Redesigning a minibinder for N-formylglutamate deformylase

The target is a bacterial N-formylglutamate deformylase.

Target sequence: MPFTIINPQGNRVPVVVSVPHCGTQIPDDIRDTYCPKQLQCIDDTDWFVDKLYDFAPQMGITMICAKYSRWVIDLNRDPKGAALYNDGRIITELTPTKNFLGESLYRDQIPDENEIARRLQEYYWPYHNKIRELLEDLHNEFSQVLFFDAHSIRRVVTTIRKDPFPDLILGNQDGKTAKSSLINTVLRVLKDSGYTVQHNDPFKGGTLTRSFGNPDAGTHALQLEMTKINYMDDDELCYDEKRAAKMRQLLQKMFSNLLEEIQK

Starting binder sequence: MSSRDLLTDADWEMLEAVSEGASDEERQLIYMIHLLAKKTGSEDEDRIVEKFSESGEDPDQTRRFAERLNAYRRRQ

Predicted structure:
């Protein structure tokens, strides 16, 4: 299975946390197609986001984490390769051919249409279909369910923009993927924290948020992007336990408030 | 400036040599240990082990790789 499921401890709650970009594996059968220097470090990874959220099962939350690198296939992009944004961003591809620095990932041959279709079958759809199954199973017990897509990004990514990102970016497709009471709850908790918070700017939520957010059917979807410096060291290389502990306290408060709101 | 811009051809030669036969996870740890040393200017094995322990890396493995990098540097 191209993912890991961490089951809730005790009584489950109607929340699934997805961590789609924490994986670093490259399948053996495609490994030699990548540039050797890229294989030395599987970058563009949301380092430690699975560790950052690992309090969630103790709260009754189900977690799903990707095993493979986003370089293999980006689980948060459209399966037909459509761009999420039309503003010239470099990293918008389903099967990236360049890293966030604009450097080539492949030595020579990039994936062709048949290889892309194979990766969709092996990695993309298994992840998406499992989330659908988890949410449907929760709907057997709960009328309102939350899908929460957890991401991180380097403080500065010049291929996207010149200025540093805010600490936290909440995405919900301008209100389309979650009911306003849940959105307002999250924004209130995050904005009262001392971290900087932006809403749908510059990220509005990727394909996972767009695919699973259907408030009229009782499934809400939110994406949270955070800058790595808020749980990693200044060099964005190592986990920082003090920074992470502070962020983990905020995230736990956020989920506690979300759980109260979703049960009303 | 990206972390990769700090690494010279000599750094990449060292990484290739020290990483021979290593798994994907081991190669990444070796790379990050070396990159930390370049950024901080410190090759102190005890400090490296402490730093990567916060990331959850095995202390014995981290020390082994830091020692291999330092041994390579001494031969140069």

Every structure and binding outcome here comes from computation rather than experiment.

1. Binder S55, in helix 3, rests against target F48 and hydrogen-bonds to the backbone of target Y239. Where does S55->P land relative to the starting design? Below it, in predicted binding. The variant has no reliably modelled position on the target. Proline lacks both serine's hydroxyl and its backbone NH, and probably distorts this stretch of helix. The starting design stays.

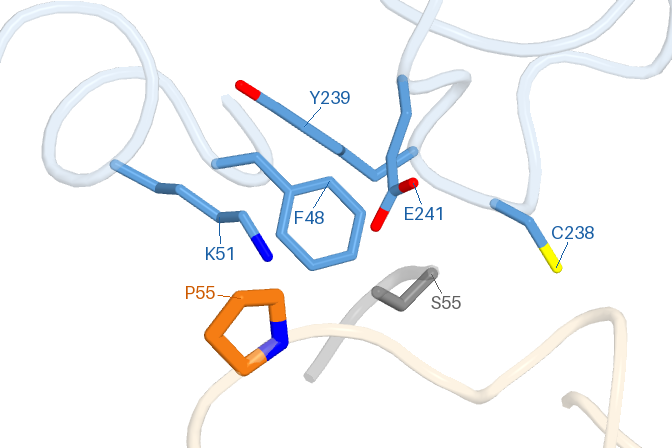
S55->P laid onto the earlier design's pose near target F48 and Y239, with the old side chain gray, the new one orange and target residues blue. Throughout, dashed lines are the polar contacts of just the one model drawn; the description keeps to bonds found in a majority of the models.

2. Binder L15, in helix 1, only grazes target Q40. Does L15->I bring about stronger binding? No, predicted binding weakens, and the mutation is dropped. No trustworthy bound arrangement emerges, so contacts cannot explain the loss. Isoleucine branches closer to the backbone, which may suit this helix less well.

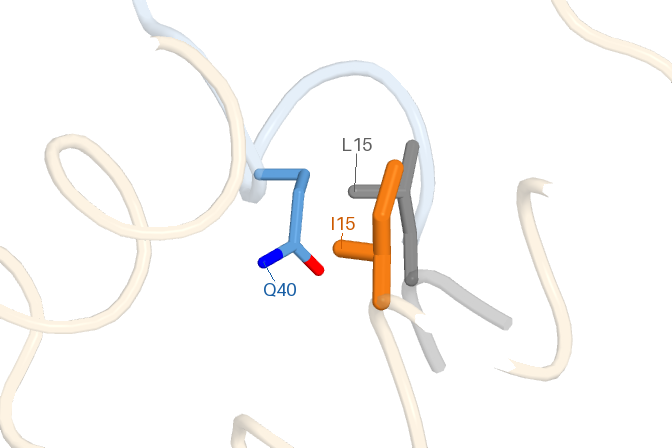
L15->I beside target Q40.

3. In helix 2, binder Q28 lies against target T24 and I42 and hydrogen-bonds to the latter's backbone, while binder M32 touches target W47. Would ordering Q28->M with M32->R give me a better binder? Yes, a better one is predicted, and both mutations carry forward. M28 sits against target T24, I42 and W47, and R32 meets target F48 and hydrogen-bonds to the backbone of target L237. Some contacts elsewhere disappear, including binder R4's hydrogen bond to the target C41 backbone. Methionine plausibly suits the hydrophobic patch, while arginine can lie along an aromatic ring and still reach a carbonyl, but neither can take the credit alone.

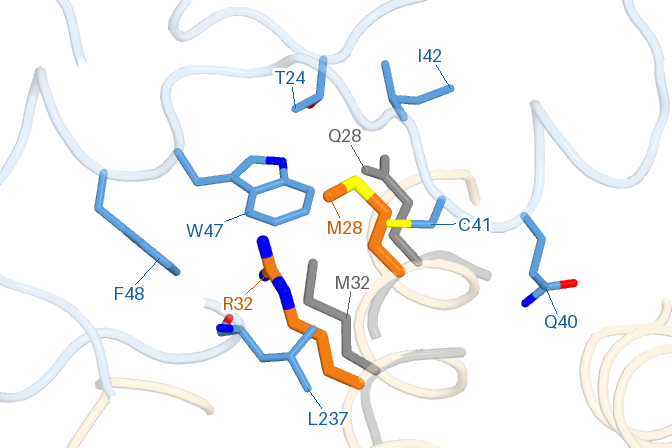
Q28->M and M32->R among target T24, I42, W47, F48 and L237.

4. Binder Y31, in helix 2, leans on target Q40 and C41. What does Y31->W do to binding? It impairs predicted binding compared with the best design so far, so tyrosine stays. W31 keeps those partners and adds target L237, which leaves the decline unexplained. The bulkier ring may fit awkwardly among its neighbours.

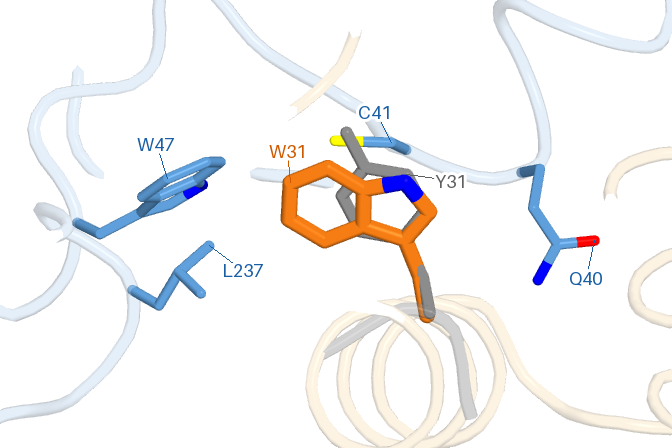
Y31->W with target Q40, C41, W47 and L237.

5. Binder K51, in helix 3, forms a salt bridge with target D233 and touches target C238. Does K51->R make this binder stickier? No, it is predicted to be about equally sticky, and lysine stays. R51 keeps the salt bridge but loses the cysteine contact, suggesting that positive charge matters more here than the side chain's exact shape.

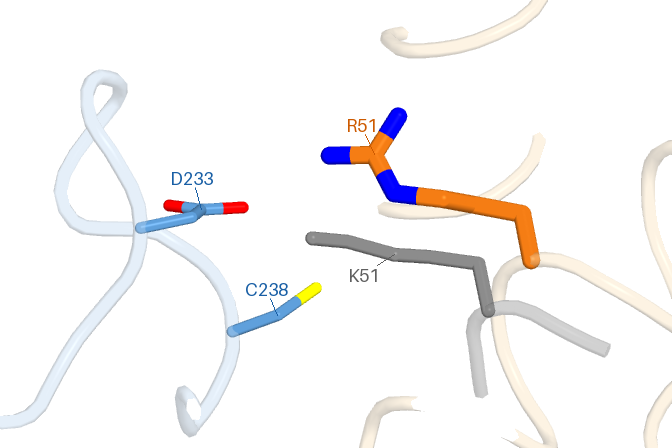
K51->R near target D233 and C238.

6. Binder L35, in helix 2, contacts target L237. Binder S55 touches target Y239, hydrogen-bonds to that residue's backbone, and bonds through its own backbone to target K51. Where does L35->R with S55->D land relative to the best design so far? On par in the prediction, so neither is kept. R35 still meets target L237, probably through its hydrocarbon stem. D55 stays against target K51 and Y239, but gives up the bond to the Y239 backbone and brings a negative charge near target E241. Elsewhere, helix 2 gains some contacts while binder K51 loses its salt bridge, so gains and losses may cancel.

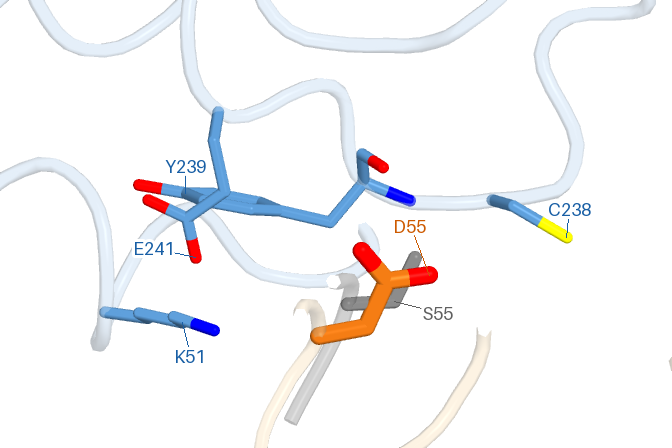
S55->D among target K51, C238, Y239 and E241.

7. Binder S3, in the opening loop, just brushes target D235, and binder I30, in helix 2, has no consistent target contact. Does S3->N with I30->K bring about stronger binding? Yes, stronger binding is predicted, and this becomes the best design so far. N3 hydrogen-bonds to the backbone of target D235, while K30 still finds no steady partner. Binder D24 gains contacts with target Q25 and I26, and binder R27 and Y31 loosen their hold on target Q40. Asparagine's longer reach is an appealing explanation, although an indirect effect of K30 cannot be excluded.

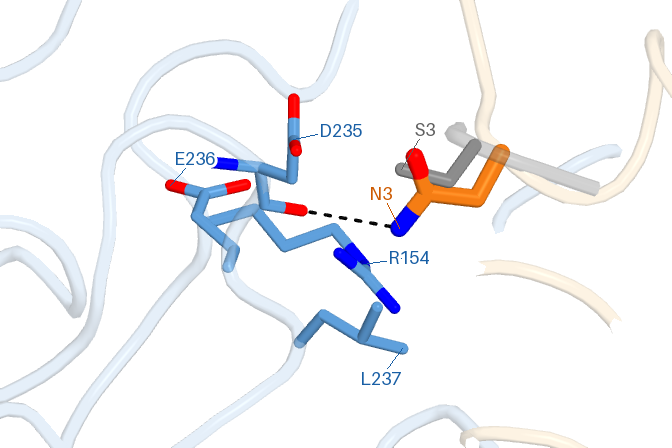
S3->N near target R154, D235, E236 and L237.

8. Binder R4, in the opening loop, forms salt bridges with target D43 and E103, hydrogen-bonds to target Q38 and touches target L101, though it sits near the like charge of target K37. Binder S55 hydrogen-bonds with target K51 and Y239. Would ordering R4->Y with S55->F give me a better binder? No, a far worse one is predicted, and both are discarded. Y4 merely rests on target E103, and F55 moves to target D233 and C238. Binder K51 loses its contacts with those same residues, and binder N3 loses its hydrogen bond. Neutral tyrosine cannot replace the salt bridges, and phenylalanine may displace the binder's lysine, so either could be costly.

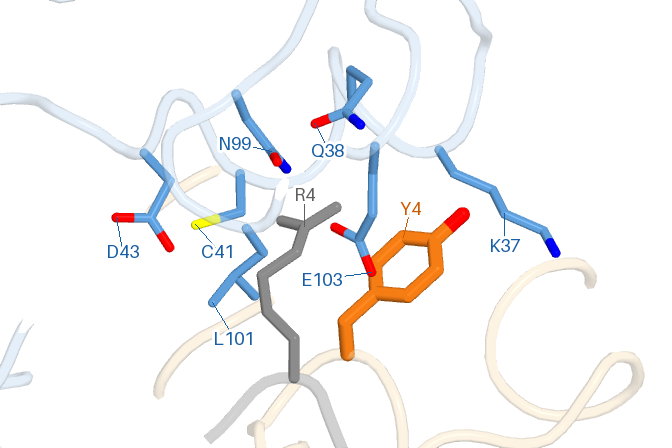
R4->Y among target K37, Q38, D43, L101 and E103.

9. Binder D24, in helix 2, touches target Q25, hydrogen-bonds to the target I26 backbone and pairs with the charge of target R31. Binder R32 lies against target F48 and L237, bonding to the latter's backbone. What does D24->E with R32->L do to binding? It severely impairs predicted binding, and neither is kept. The complex is too uncertain to read new contacts from. Leucine cannot supply arginine's side-chain hydrogen bond, and the longer glutamate may fit less well, but their effects cannot be separated.

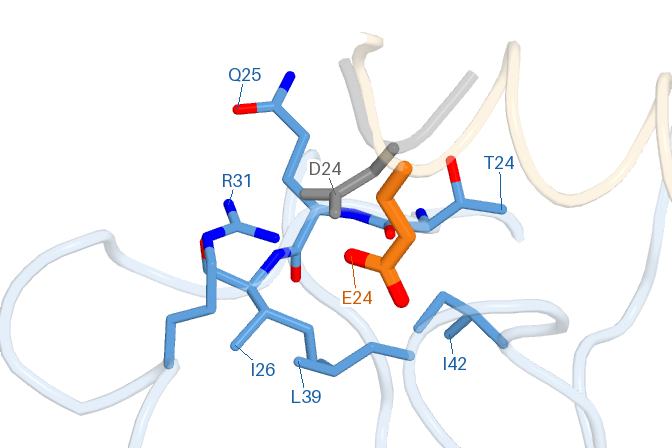
D24->E laid onto the earlier design's pose near target Q25, I26 and R31.

10. Binder S2, in the opening loop, touches target L101, and binder D24 engages target Q25, I26 and R31. Does S2->M with D24->E make this binder stickier? No, it is predicted to be far less sticky, and the pair is dropped. M2 has no steady target contact, and binder M1 takes its place against target L101. E24 keeps all of aspartate's interactions, so the contacts hardly explain so large a fall. Both variants containing D24->E fare badly, which casts suspicion on the longer side chain without isolating it.

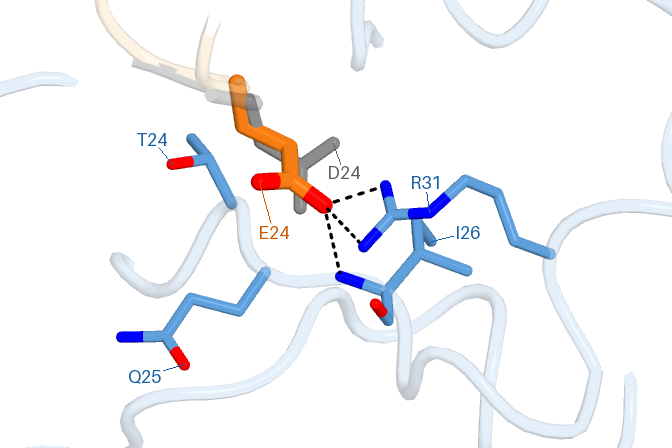
D24->E with target T24, Q25, I26 and R31.

11. Binder E16, in helix 1, skims target P36 and Q40, while binder M28 nestles against target C41, I42 and W47. Where does E16->L with M28->A land relative to the best design so far? Far below it in predicted binding, so both are set aside. No dependable complex is modelled. Alanine is probably too short to cover methionine's hydrophobic patch, though L16 may contribute to the loss.

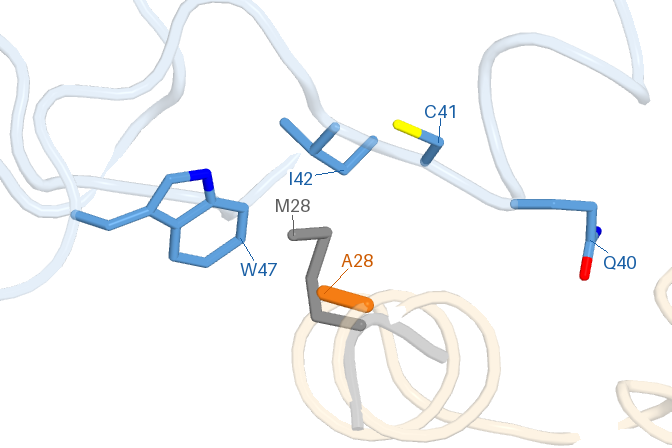
M28->A beside target Q40, C41, I42 and W47.

12. With N3 and K30 in the binder, its Y31 now rests only on target C41. Does Y31->W bring about stronger binding in this setting? No, predicted binding weakens sharply, and tyrosine stays. W31 reaches target C41, W47 and L237, but binder R32 no longer lies against L237. The larger ring may be winning contacts at its neighbour's expense.

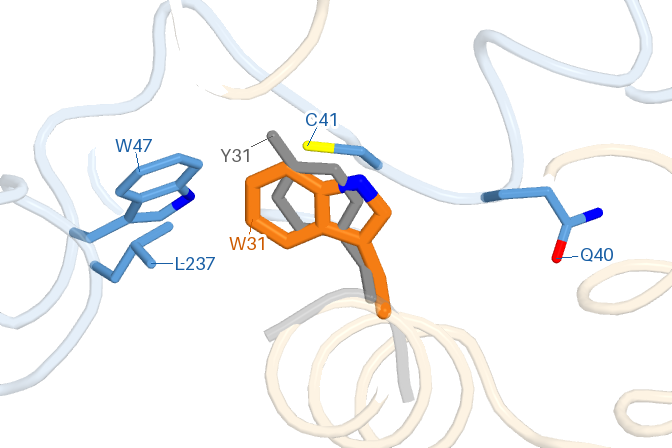
Y31->W near target Q40, C41, W47 and L237.

13. Binder L35 sits against target L237, about one helical turn beyond binder Y31 and R32. Would ordering L35->V give me a better binder? Yes, the prediction is a better binder, and V35 carries forward. Valine keeps the contact with target L237, while binder S55 loses its backbone hydrogen bond to target K51. The gain belongs to this mutation, but the contacts do not account for it. Perhaps a shorter hydrophobic side chain lets helix 2 settle more comfortably against the target loop.

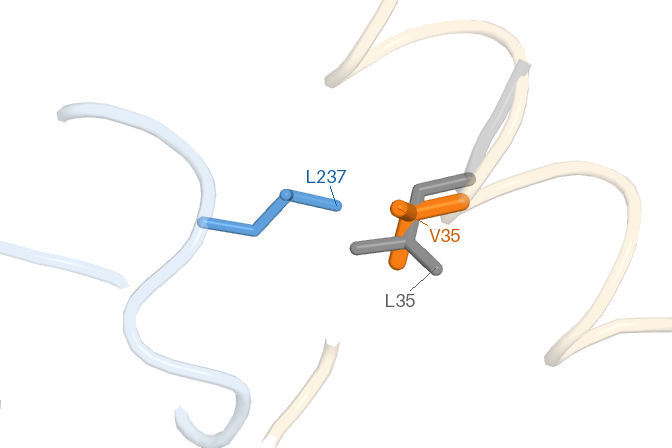
L35->V beside target L237.

14. Binder E16 makes only glancing contact with target P36 and Q40, and binder Y31 touches target C41. What does E16->I with Y31->W do to binding? It greatly impairs predicted binding, and neither is adopted. I16 settles on target P36, and W31 spans target C41, W47 and L237. Binder R4 and R27 gain hydrogen bonds, but R4 loses its salt bridge to target D43, and binder D5 approaches the like charge of target E103. Poorer charge pairing may outweigh the added contacts.

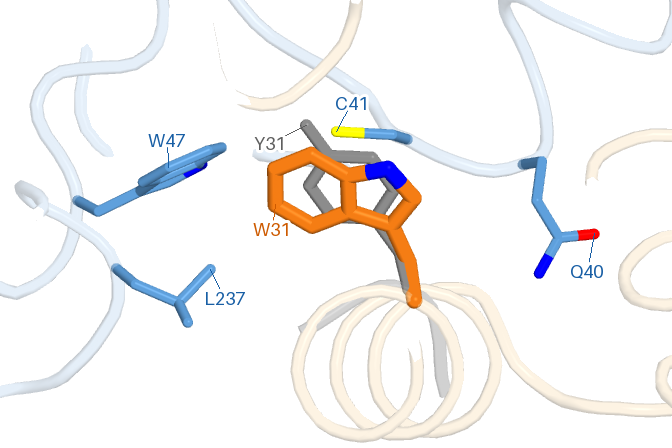
Y31->W among target Q40, C41, W47 and L237.

15. Binder Y31 still rests on target C41, with binder V35 nearby. Does Y31->W alone make this binder stickier? No, it is modelled as about equally sticky, so tyrosine remains. W31 again meets target C41, W47 and L237, while binder E16 gains contact with target P36 and binder S55 regains its bond to target K51. The smaller V35 may leave room for a ring that is costly beside L35. The result also suggests that the loss in trial 14 involves E16->I, alone or in combination with tryptophan.

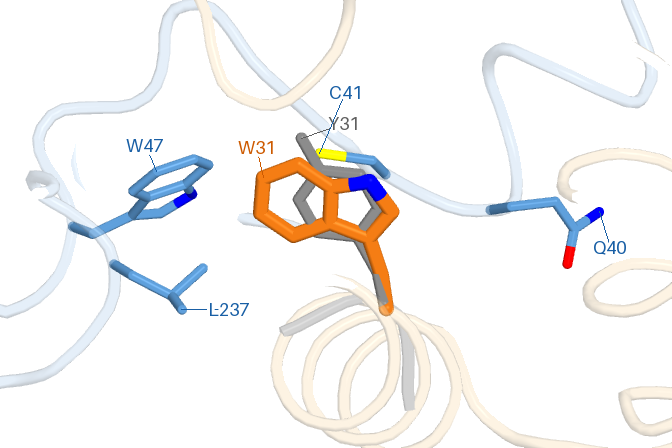
Y31->W alongside target Q40, C41, W47 and L237.

16. Binder R27, in helix 2, lies against target Q40 and close to the positive charge of target R31. Where does R27->K land relative to the best design so far? On par in predicted binding, and arginine stays. K27 has the same contact and the same charged neighbour, with some added contacts from binder E16 and S55. Exchanging one long, positive side chain for another probably changes little here.

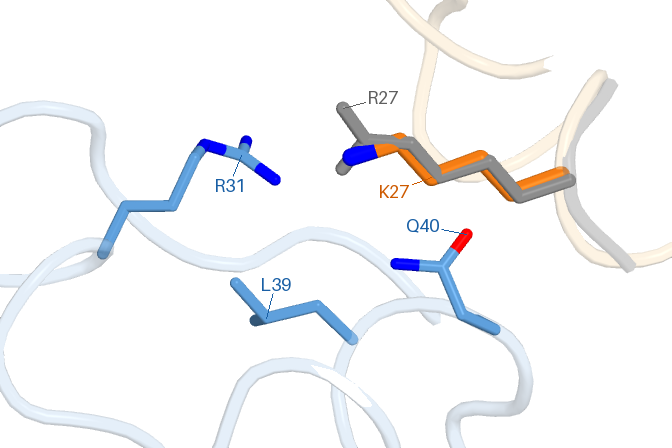
R27->K near target R31, L39 and Q40.

17. Binder D5, in the opening loop, scarcely reaches target L101, and binder S55 rests on target Y239. Does D5->E with S55->G bring about stronger binding? No, predicted binding matches the best design so far, and neither is kept. E5 remains peripheral. G55 gives up the tyrosine contact but hydrogen-bonds through its backbone to target K51. Binder R4 also gains a bond to the target C41 backbone and moves clear of target K37. Serine's side chain appears dispensable, at least in this pairing.

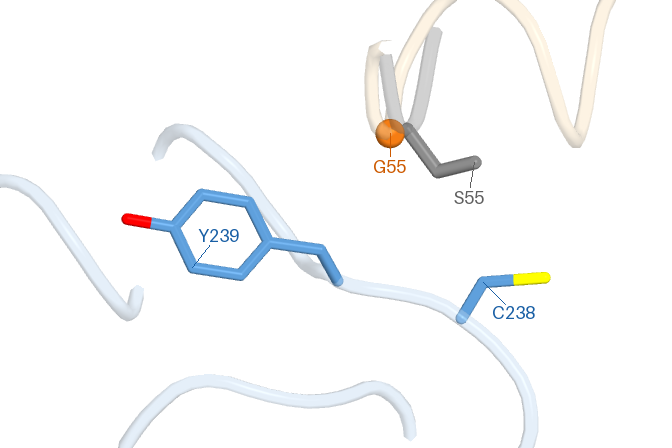
S55->G beside target C238 and Y239.

18. Binder Y31 contacts target C41, and binder E54, in helix 3, only brushes target E241. Would ordering Y31->W with E54->S give me a better binder? No, a much worse one is predicted, and both are rejected. W31 touches target C41 and L237, without the target W47 contact seen in trial 15, and S54 stays at the fringe. These small differences do not explain the size of the drop. Since tryptophan alone is neutral in this design, E54->S or the combination is probably responsible.

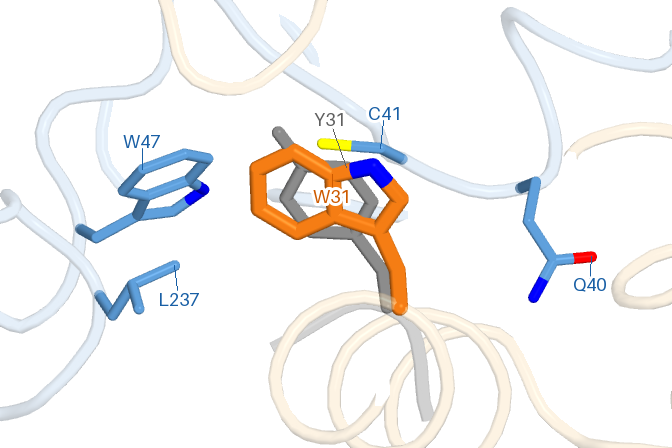
Y31->W shown with target Q40, C41, W47 and L237.

The best design overall comes from trial 13 and carries S3->N, Q28->M, I30->K, M32->R and L35->V. Its predicted binding is far better than that of the starting design, and its interface is modelled with confidence.

Final binder sequence: MSNRDLLTDADWEMLEAVSEGASDEERMLKYRIHVLAKKTGSEDEDRIVEKFSESGEDPDQTRRFAERLNAYRRRQ

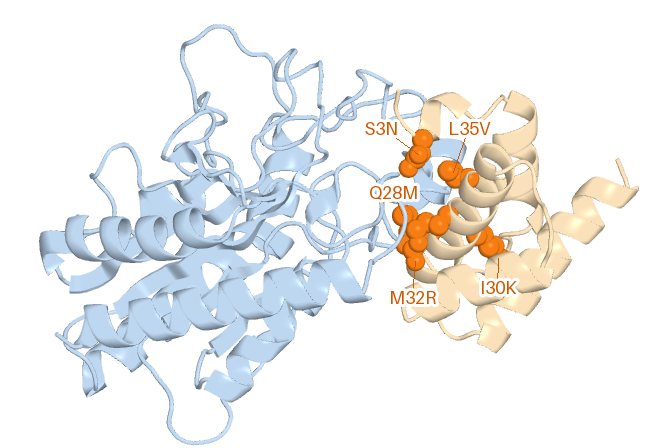
The whole final complex, with the target pale blue, the binder pale orange and the side chains that differ from the start as orange spheres.

So what does this target want from a binder? The predictions favor a helix 2 that fits closely against the hydrophobic residues of the target's loops. On the binder, that means a long, flexible M28 against target C41, I42 and W47, Y31 on target C41, R32 along target F48 and L237, and a compact V35 on target L237. Only valine's benefit is isolated, since M28 and R32 arrive together, as do N3 and K30.

Around that center, the predictions favor complementary charges: binder R4 with target D43 and E103, binder D24 with target R31, binder K39 with target D235, and lysine or arginine at binder position 51 with target D233. Binder N3 adds a hydrogen bond to the target D235 backbone. In helix 1, binder W12, L15 and S19 gather around target Q40, and in helix 3, binder F52 covers target C238. The roles of binder W12, S19, K39 and F52 rest on modelled contacts alone.

The predictions argue against proline at binder position 55 and isoleucine at 15. Tryptophan at 31 is neutral at best and often harmful, even though it touches more of the target. Removing the charge at 4, lengthening the acid at 24, shrinking 28, or placing leucine at 32 or phenylalanine at 55 all accompany large predicted losses, though only in paired mutations. The same caution applies to replacing binder S2, E16 or E54, so a light contact is no guarantee that a position is free to change.